# Side-chain swaps in a minibinder against hydrogenase maturation protein hupD

The target was hydrogenase maturation protein hupD from Actinomycetes.

Target sequence: MSAAGPRPREGRTLVAGVGNIFLGDDGFGVEVVRRLDPANLPGEVDVADYGIRGLHLAFALLDGRYDTVILVDALPSDEPPGTLTVLRPEVGDAPTGDAAAVVDAHGMSPDVVLRLVRDLGGEIGQVVVVGCRPAVVADRMELSGAVRAAVDGAVDLIGDILRHPRLVGAGHGM

Starting binder sequence: MKERRYKAKKKIYKELRATMDDFSKEELEKAERILRRNNKDLSEVIDELFKMLMEEYDEFLARQ

Folding the sequences together gives this model.
């Protein structure tokens, strides 16, 4: 019996849109994934609108055995509204700084979902967050002008990430 | 105060129950198979999720 050789990687990616479409720009992630067509994406990619259904997302992650999970979400920051950001957090990193938003605005933040999956014994490979800085998170069903203008760019950015998974966003810190 | 925490507790509990009610019978059966593969059951999921959400809320209160 020979020693185990290297095993070819079976790359599966989930692109998950999250957020509440009834809270203005918090619907960004859902709008972006609604514009993605898996037939036009490279590789083995599942695209899904999870909205605020964090527990459904958690079970999908436990079942799916994804090498990469791309979460598309509104992401508060000091950047101007509509700014797109790519983050590559390690699983188990510190959550966002707004716990009140987690309870009231999102139901289950992506941080809570990822922690739940880990606590239930799941393994998640690489996590990539495609975020858009929200302008308005309030009781309305439409994206603000600045965030709506960023949706097509986010779609293109996700495509670029899927084609070049290690290069896009890595230059954020120079 | 203590009244705000009690209200949050009730809201979180209601949201968790509503989330579970959204699962079809088939979805629940699939979830139970996934959980069994990971040596867990559904009650453990609910308990852990409730704990995590209350911890997040308690951290928020401590920062106020």
């Amino acid at each position: 019996m020979s020693a185990a050789g290297p095993r070819p990687r079976e790359g599966r990616t989930l692109v998950a849109g999250v957020g509440n479409i009834f809270l203005g720009d918090d619907g960004f992630g859902v709008e972006v994934v609604r514009r993605l067509d898996p037939a036009n994406l490279p590789g083995e990619v599942d695209v899904a609108d999870y909205g605020i259904r964090g527990l459904h997302l958690a079970f999908a992650l436990l079942d799916g055995r994804y090498d990469t999970v791309i979460l598309v979400d509104a992401l508060p920051s000091d950047e101007p509204p509509g700014t797109l950001t790519v983050l590559r957090p390690e699983v188990g990193d510190a959550p966002t700084g707004d716990a009140a938003a987690v309870v009231d605005a999102h139901g289950m933040s992506p941080d809570v979902v990822l922690r739940l999956v880990r606590d239930l014994g799941g393994e998640i490979g690489q996590v990539v967050v495609v975020g858009c800085r929200p302008a308005v998170v309030a009781d309305r069903m439409e994206l603000s002008g600045a965030v709506r203008a960023a949706v097509d760019g986010a779609v293109d950015l996700i495509g670029d990430i899927l084609r070049h998974p290690r290069l896009v966003g890595a230059g954020h810190g120079m | 105060m203590k009244e705000r925490r009690y209200k949050a507790k009730k809201k979180i509990y209601k949201e968790l129950r509503a989330t579970m009610d959204d699962f079809s019978k088939e979805e629940l059966e699939k979830a139970e198979r996934i959980l069994r593969r990971n040596n867990k059951d559904l009650s453990e999921v609910i308990d852990e999720l409730f704990k995590m959400l209350m911890e997040e809320y308690d951290e928020f209160l401590a920062r106020q």

Every structure and binding outcome described here was predicted by computation, and none was measured.

## Trial 1: Glu55Trp

The starting binder served as the first template. Its Glu55, in helix 3, formed a salt bridge with target Arg115. Swapping it for tryptophan was predicted to be neutral, and the template was kept. Trp55 lay against target Pro95 instead, so new nonpolar contact may have offset the lost charge pair.

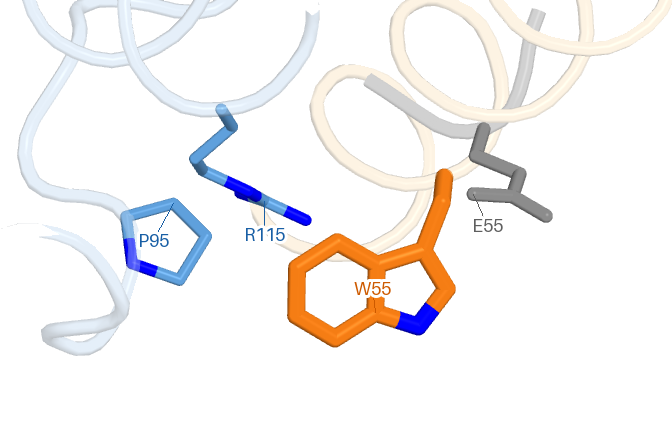
Glu55Trp is shown with target Pro95 and Arg115, with the old side chain gray, the new one orange and target residues blue. In every panel, a dashed line is a polar contact in that particular model; the discussion ignores those that don't recur across predictions.

## Trial 2: Glu44Asp and Leu49Ala

Both swaps shortened side chains in binder helix 3, where Glu44 had no lasting target contact and Leu49 rested on target Met108 and Leu116. The pair was predicted to be beneficial and gave the new template. Asp44 grazed target Leu120, Ala49 kept only the Leu116 contact, and binder Asn38 reached target Gly121. The helices may have settled differently, but this trial could not credit either swap alone.

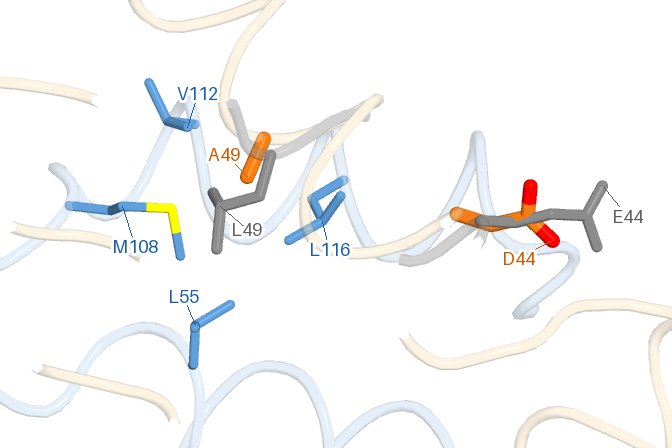
Leu49Ala and Glu44Asp are shown with target Leu55, Met108, Val112 and Leu116.

## Trial 3: Ile12Trp

In binder helix 1, Ile12 sat against target Val103. Tryptophan here was predicted to be deleterious and was not adopted. The ring met target Ala105 in place of Val103, while binder Leu16 gained contact with target Leu55. A broad, rigid ring probably could not reproduce the fit of the compact isoleucine.

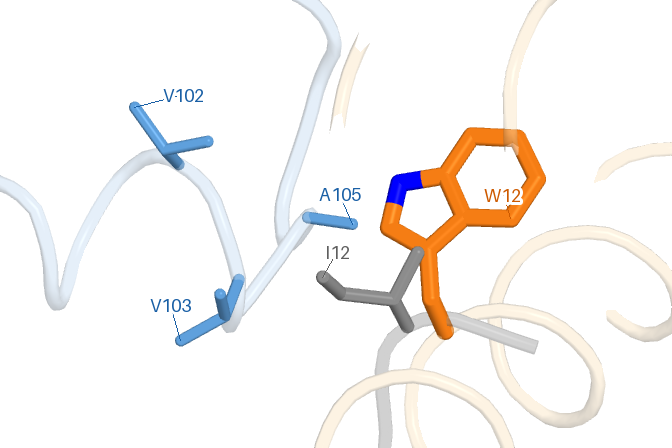
Ile12Trp is shown with target Val102, Val103 and Ala105.

## Trial 4: Lys11Tyr and Phe23Met

Binder Lys11, in helix 1, touched target Val103 and formed a salt bridge with Asp104. Phe23, in the loop after that helix, nestled against target Leu55, His56 and Phe59. Together the swaps were predicted to be strongly deleterious, so the template stood. The variant had no reliable binding pose. Losing the aromatic ring, the charge pair or both could have been responsible.

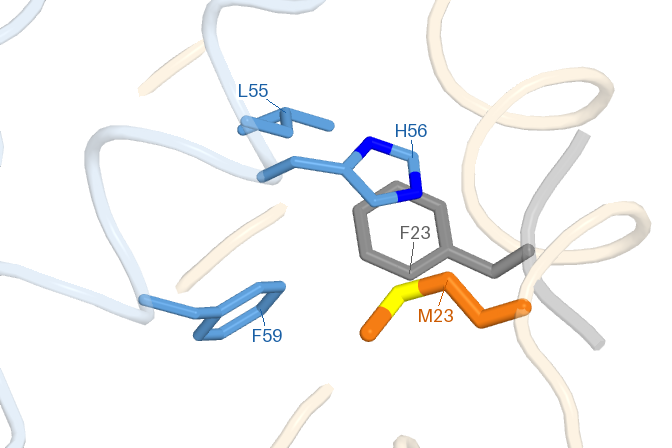
Phe23Met is shown with target Leu55, His56 and Phe59.

## Trial 5: Glu15Ile

Glu15, in binder helix 1, made only glancing contact with target Ala105 and His106. A deleterious effect was predicted for isoleucine, and the swap was dropped. Ile15 brushed target Val102 and Val103 instead. It may have given up a polar group suited to the His106 loop without burying enough nonpolar surface in return.

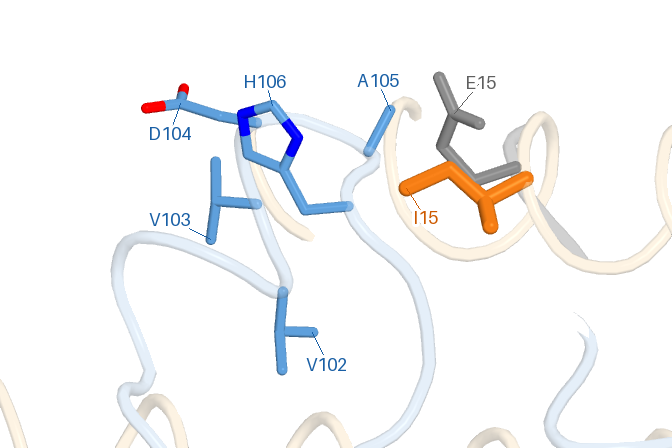
Glu15Ile is shown with target residues Val102 through His106.

## Trial 6: Ala49Leu

This swap restored leucine in binder helix 3, where Ala49 touched target Leu116. The reversal was predicted to be neutral, so alanine stayed. Leu49 touched the same leucine; elsewhere, binder Arg37 gained a salt bridge with target Asp63 and binder Met52 lost contact with target Asp119. Size at position 49 seemed to matter little, hinting that Asp44 contributed to the gain in trial 2.

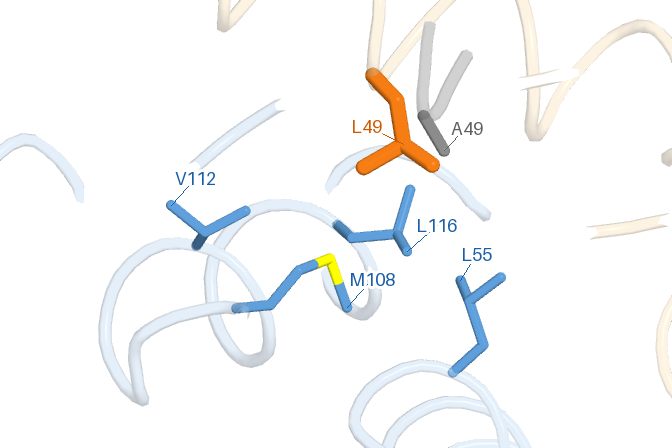
Ala49Leu is shown with target Leu55, Met108, Val112 and Leu116.

## Trial 7: Phe23Gln and Phe60His

Two binder phenylalanines became more polar: loop residue Phe23, which lay on target Leu55, His56 and Phe59, and Phe60 of helix 3, which lay on target Ala99. The combination was predicted to be highly deleterious and was discarded. No dependable pose emerged. Weaker hydrophobic packing was a plausible cause, although the two swaps could not be separated.

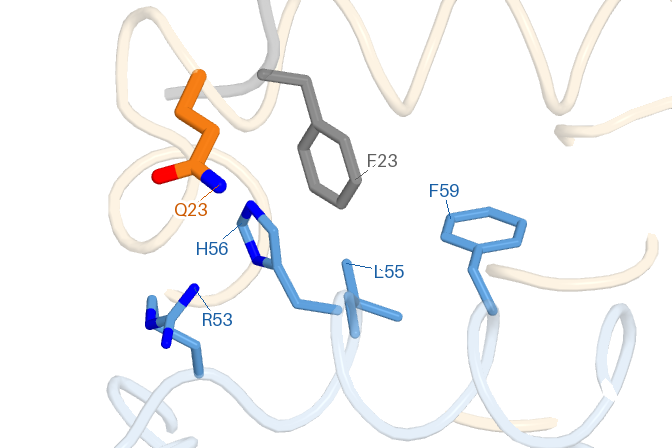
Phe23Gln is shown with target Arg53, Leu55, His56 and Phe59, with the variant laid onto the template's pose.

## Trial 8: Ile12Phe

Binder Ile12, the helix 1 partner of target Val103, was next swapped for phenylalanine. This was predicted to be deleterious, and isoleucine remained. Phe12 leaned on target Met108 instead. Despite some added contacts from helix 2, binder Thr19, Leu35 and Asn38 lost their respective partners, target Leu55, Leu120 and Gly121. Both aromatics tried here had left Val103, suggesting a site better suited to a smaller aliphatic group.

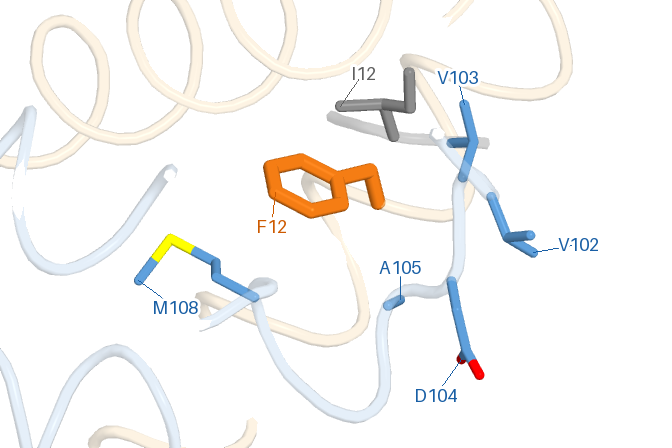
Ile12Phe is shown with target Val102, Val103, Asp104, Ala105 and Met108.

## Trial 9: Glu27Leu

Glu27, in binder helix 2, only skimmed target His56. Leucine in its place was predicted to be severely deleterious, leaving the template unchanged. The complex could no longer be modelled with confidence, an effect that so slight an original contact did not explain.

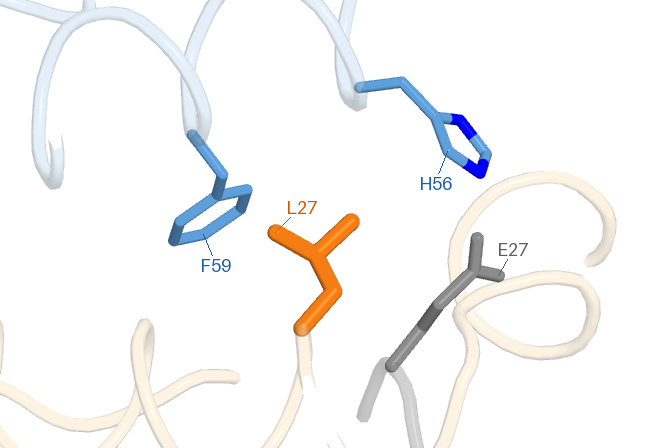
Glu27Leu is shown with target His56 and Phe59.

## Trial 10: Asn38Tyr

Asn38, in binder helix 2, rested against target Gly121. The swap to tyrosine was predicted to be strongly beneficial, and the variant became the template. Tyr38 covered target Leu62, Gly121 and Gly122 and hydrogen-bonded to the Leu62 backbone. Binder Arg37 also gained a salt bridge with target Asp63, while binder Leu35 left target Leu120. Glycines leave the backbone exposed, which probably let the flat ring lie close while its hydroxyl found a polar partner.

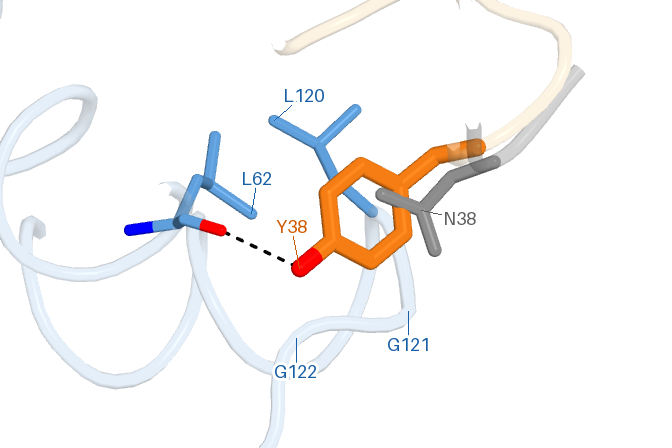
Asn38Tyr is shown with target Leu62, Leu120, Gly121 and Gly122.

## Trial 11: Lys11Met and Arg63Ser

In this template, binder Lys11 of helix 1 touched target Val103, and binder Arg63, at the end of helix 3, had no persistent contact. Replacing both was predicted to be neutral, and neither swap was retained. Met11 still met Val103, and Ser63 found no partner. Methionine probably stood in for the nonpolar stem of lysine, so a positive charge there seemed dispensable.

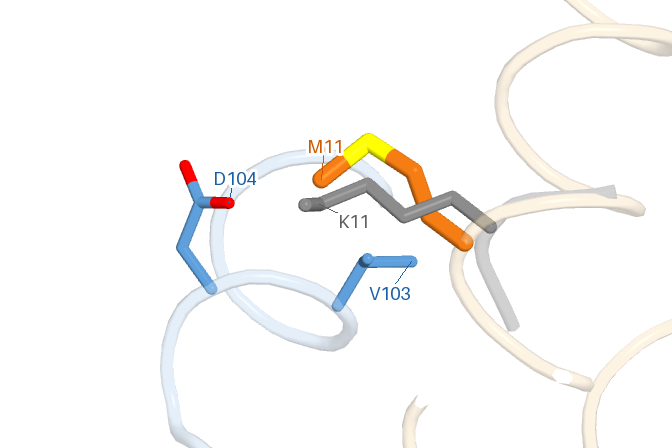
Lys11Met is shown with target Val103 and Asp104.

## Trial 12: Ala31Tyr

Ala31, in binder helix 2, sat against target Phe59. The prediction for tyrosine was neutral, so the template kept alanine. Tyr31 touched the same phenylalanine and nothing new, suggesting room for a ring but little for it to gain.

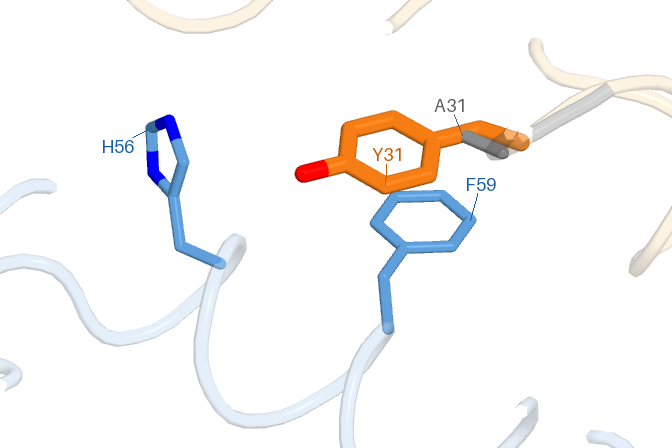
Ala31Tyr is shown with target His56 and Phe59.

## Trial 13: Met52Leu

Met52, in binder helix 3, lay along target Arg115, Leu116 and Asp119. Leucine was predicted to be beneficial and was carried into the template. It kept Arg115 and Leu116 but exchanged Asp119 for Val112, while binder Glu15 came to rest on target His106. The branched, less flexible side chain probably fitted the nonpolar face of this target helix better.

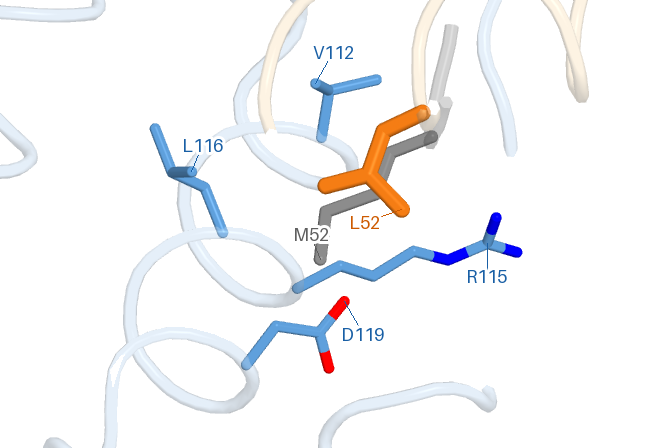
Met52Leu is shown with target Val112, Arg115, Leu116 and Asp119.

## Trial 14: Phe60Trp

Phe60, late in binder helix 3, now only brushed target Ala99 and Ala100. Enlarging it to tryptophan was predicted to be neutral and was not pursued. Trp60 pressed more fully on both alanines, but their small side chains perhaps offered too little surface to reward a bigger ring.

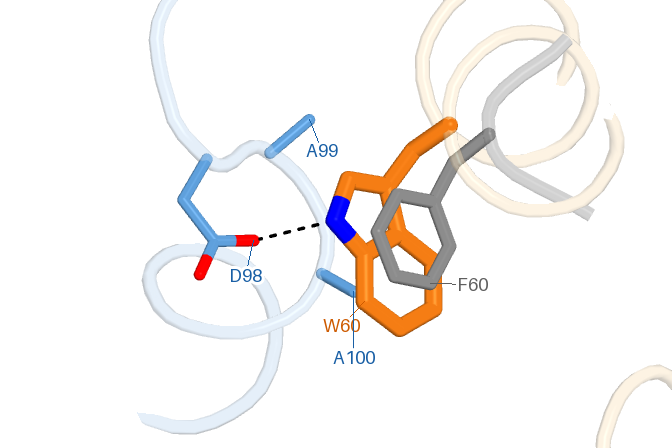
Phe60Trp is shown with target Asp98, Ala99 and Ala100.

## Trial 15: Glu59Ala

Glu59, in binder helix 3, made no consistent contact with the target. Trimming it to alanine was predicted to be neutral, and the template stayed as it was. Ala59 had no partner either, as expected of a position outside the interface.

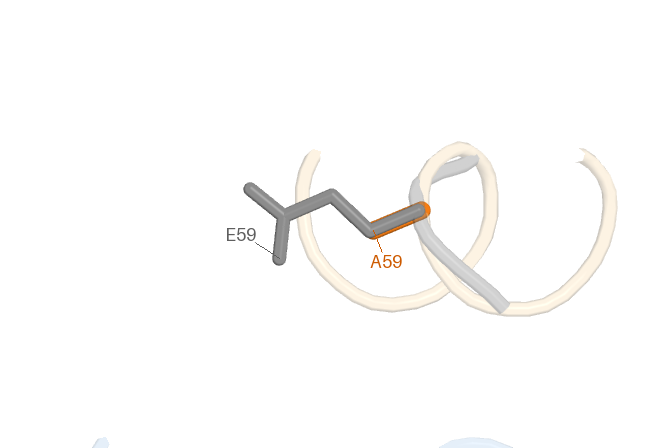
Glu59Ala is shown with no target residue near enough to be drawn.

## Trial 16: Phe23Tyr and Val45Tyr

Binder loop residue Phe23 touched target Leu55, His56 and Phe59, while Val45 of helix 3 contacted target Phe59 and Leu120. Tyrosine at both positions was predicted to be strongly deleterious and was set aside. No trustworthy pose was found. Crowding at position 45 or a poorly accommodated hydroxyl at position 23 could have been the cause. Every Phe23 variant had fared badly, but each carried a second swap.

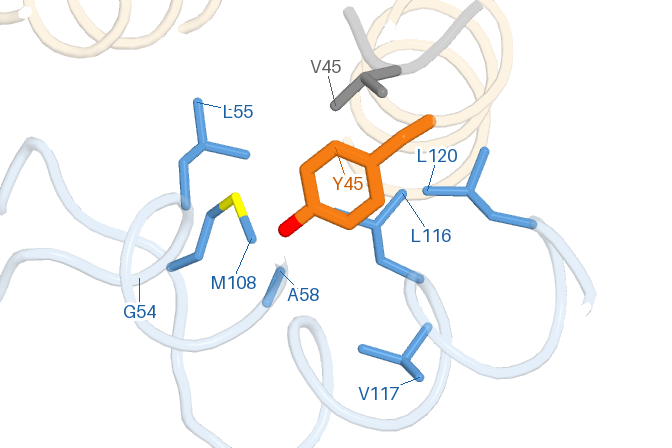
Val45Tyr is shown with nearby target residues, including Leu55, Met108, Leu116 and Leu120, with the variant laid onto the template's pose.

## Trial 17: Thr19Ile and Glu56Val

Thr19, in binder helix 1, touched target Leu55. Binder Glu56, in helix 3, lay on target Val112, close to the like charge of Asp111. Making both nonpolar was predicted to be neutral, so neither swap was kept. Ile19 stayed on Leu55, and Val56 merely grazed target Val102 and Val112. Any relief of repulsion may have been cancelled by looser packing.

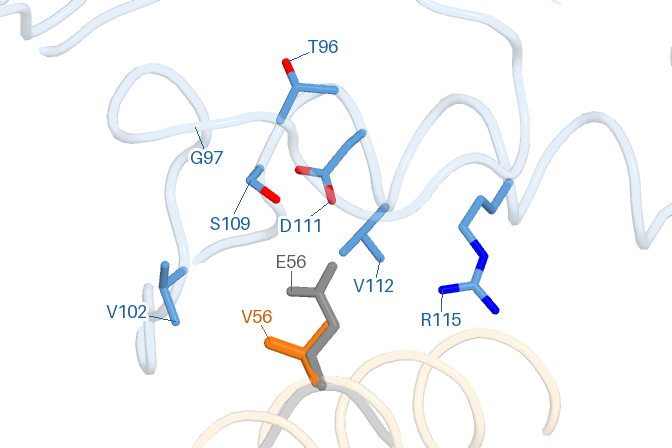
Glu56Val is shown with nearby target residues, including Val102, Asp111, Val112 and Arg115.

## Trial 18: Ile34Phe

Ile34, in binder helix 2, fitted against target Leu62 and Asp63. A strongly deleterious effect was predicted for phenylalanine, and the template was retained. Phe34 kept those partners and added target Phe59, which binder Leu35 lost. The salt bridge from binder Arg37 to target Asp63 and a hydrogen bond from binder Glu15 to target His106 also disappeared. The ring probably gained its contact by displacing its neighbours.

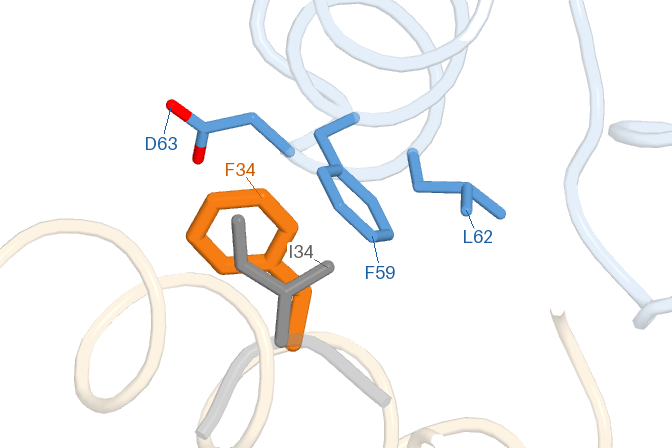
Ile34Phe is shown with target Phe59, Leu62 and Asp63.

## Trial 19: Leu53Val

Leu53, in binder helix 3, rested on target Met108 and Val112. Shortening it to valine was predicted to be neutral, and leucine stayed. Val53 only skimmed those residues, and binder Glu15 lost target His106. However, binder Leu16 and Ala49 reached Met108, and binder Glu56 hydrogen-bonded to target Ser109, which may have compensated.

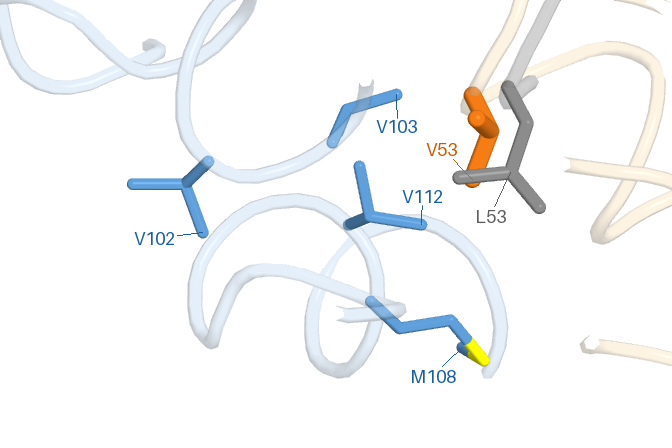
Leu53Val is shown with target Val102, Val103, Met108 and Val112.

## The final design: Asn38Tyr, Glu44Asp, Leu49Ala and Met52Leu

The best design was the template from trial 13. Its interface was modelled with confidence, and its four swaps together were predicted to be strongly beneficial relative to the start.

Final binder sequence: MKERRYKAKKKIYKELRATMDDFSKEELEKAERILRRYNKDLSDVIDEAFKLLMEEYDEFLARQ

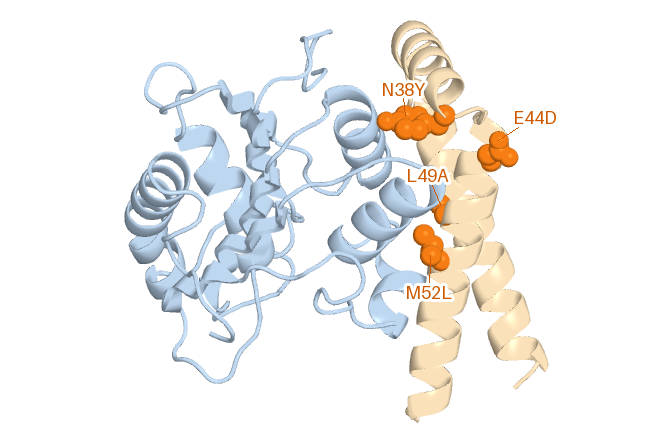
The final complex is shown with the target pale blue, the binder pale orange and the side chains that differ from the start as orange spheres.

## What the predictions favored against hupD

The predictions favored close-fitting nonpolar side chains over the target's helices, edged by polar contacts. Binder Phe23, Ile34, Leu35 and Val45 covered the patch formed by target Leu55, Phe59, Leu62 and Leu120. Binder Leu52 and Leu53 lay along target Met108, Val112 and Leu116, with leucine preferred to methionine at position 52 and either alanine or leucine tolerated at 49. The largest gain came from tyrosine at binder position 38, which combined a ring against target Gly121 and Gly122 with a hydrogen bond to the target's Leu62 backbone.

Among the polar contacts, binder Lys30 and Arg37 paired with target Asp63, and binder Glu15 hydrogen-bonded to target His106. Glutamate was preferred to the aliphatic replacements tried at binder positions 15 and 27.

The predictions argued against aromatic rings at binder positions 12 and 34 and, less conclusively, against replacing Phe23 or enlarging Val45. Extra bulk at binder positions 31, 55 and 60 brought no advantage. A larger side chain was favored only where it found both open surface and a polar partner.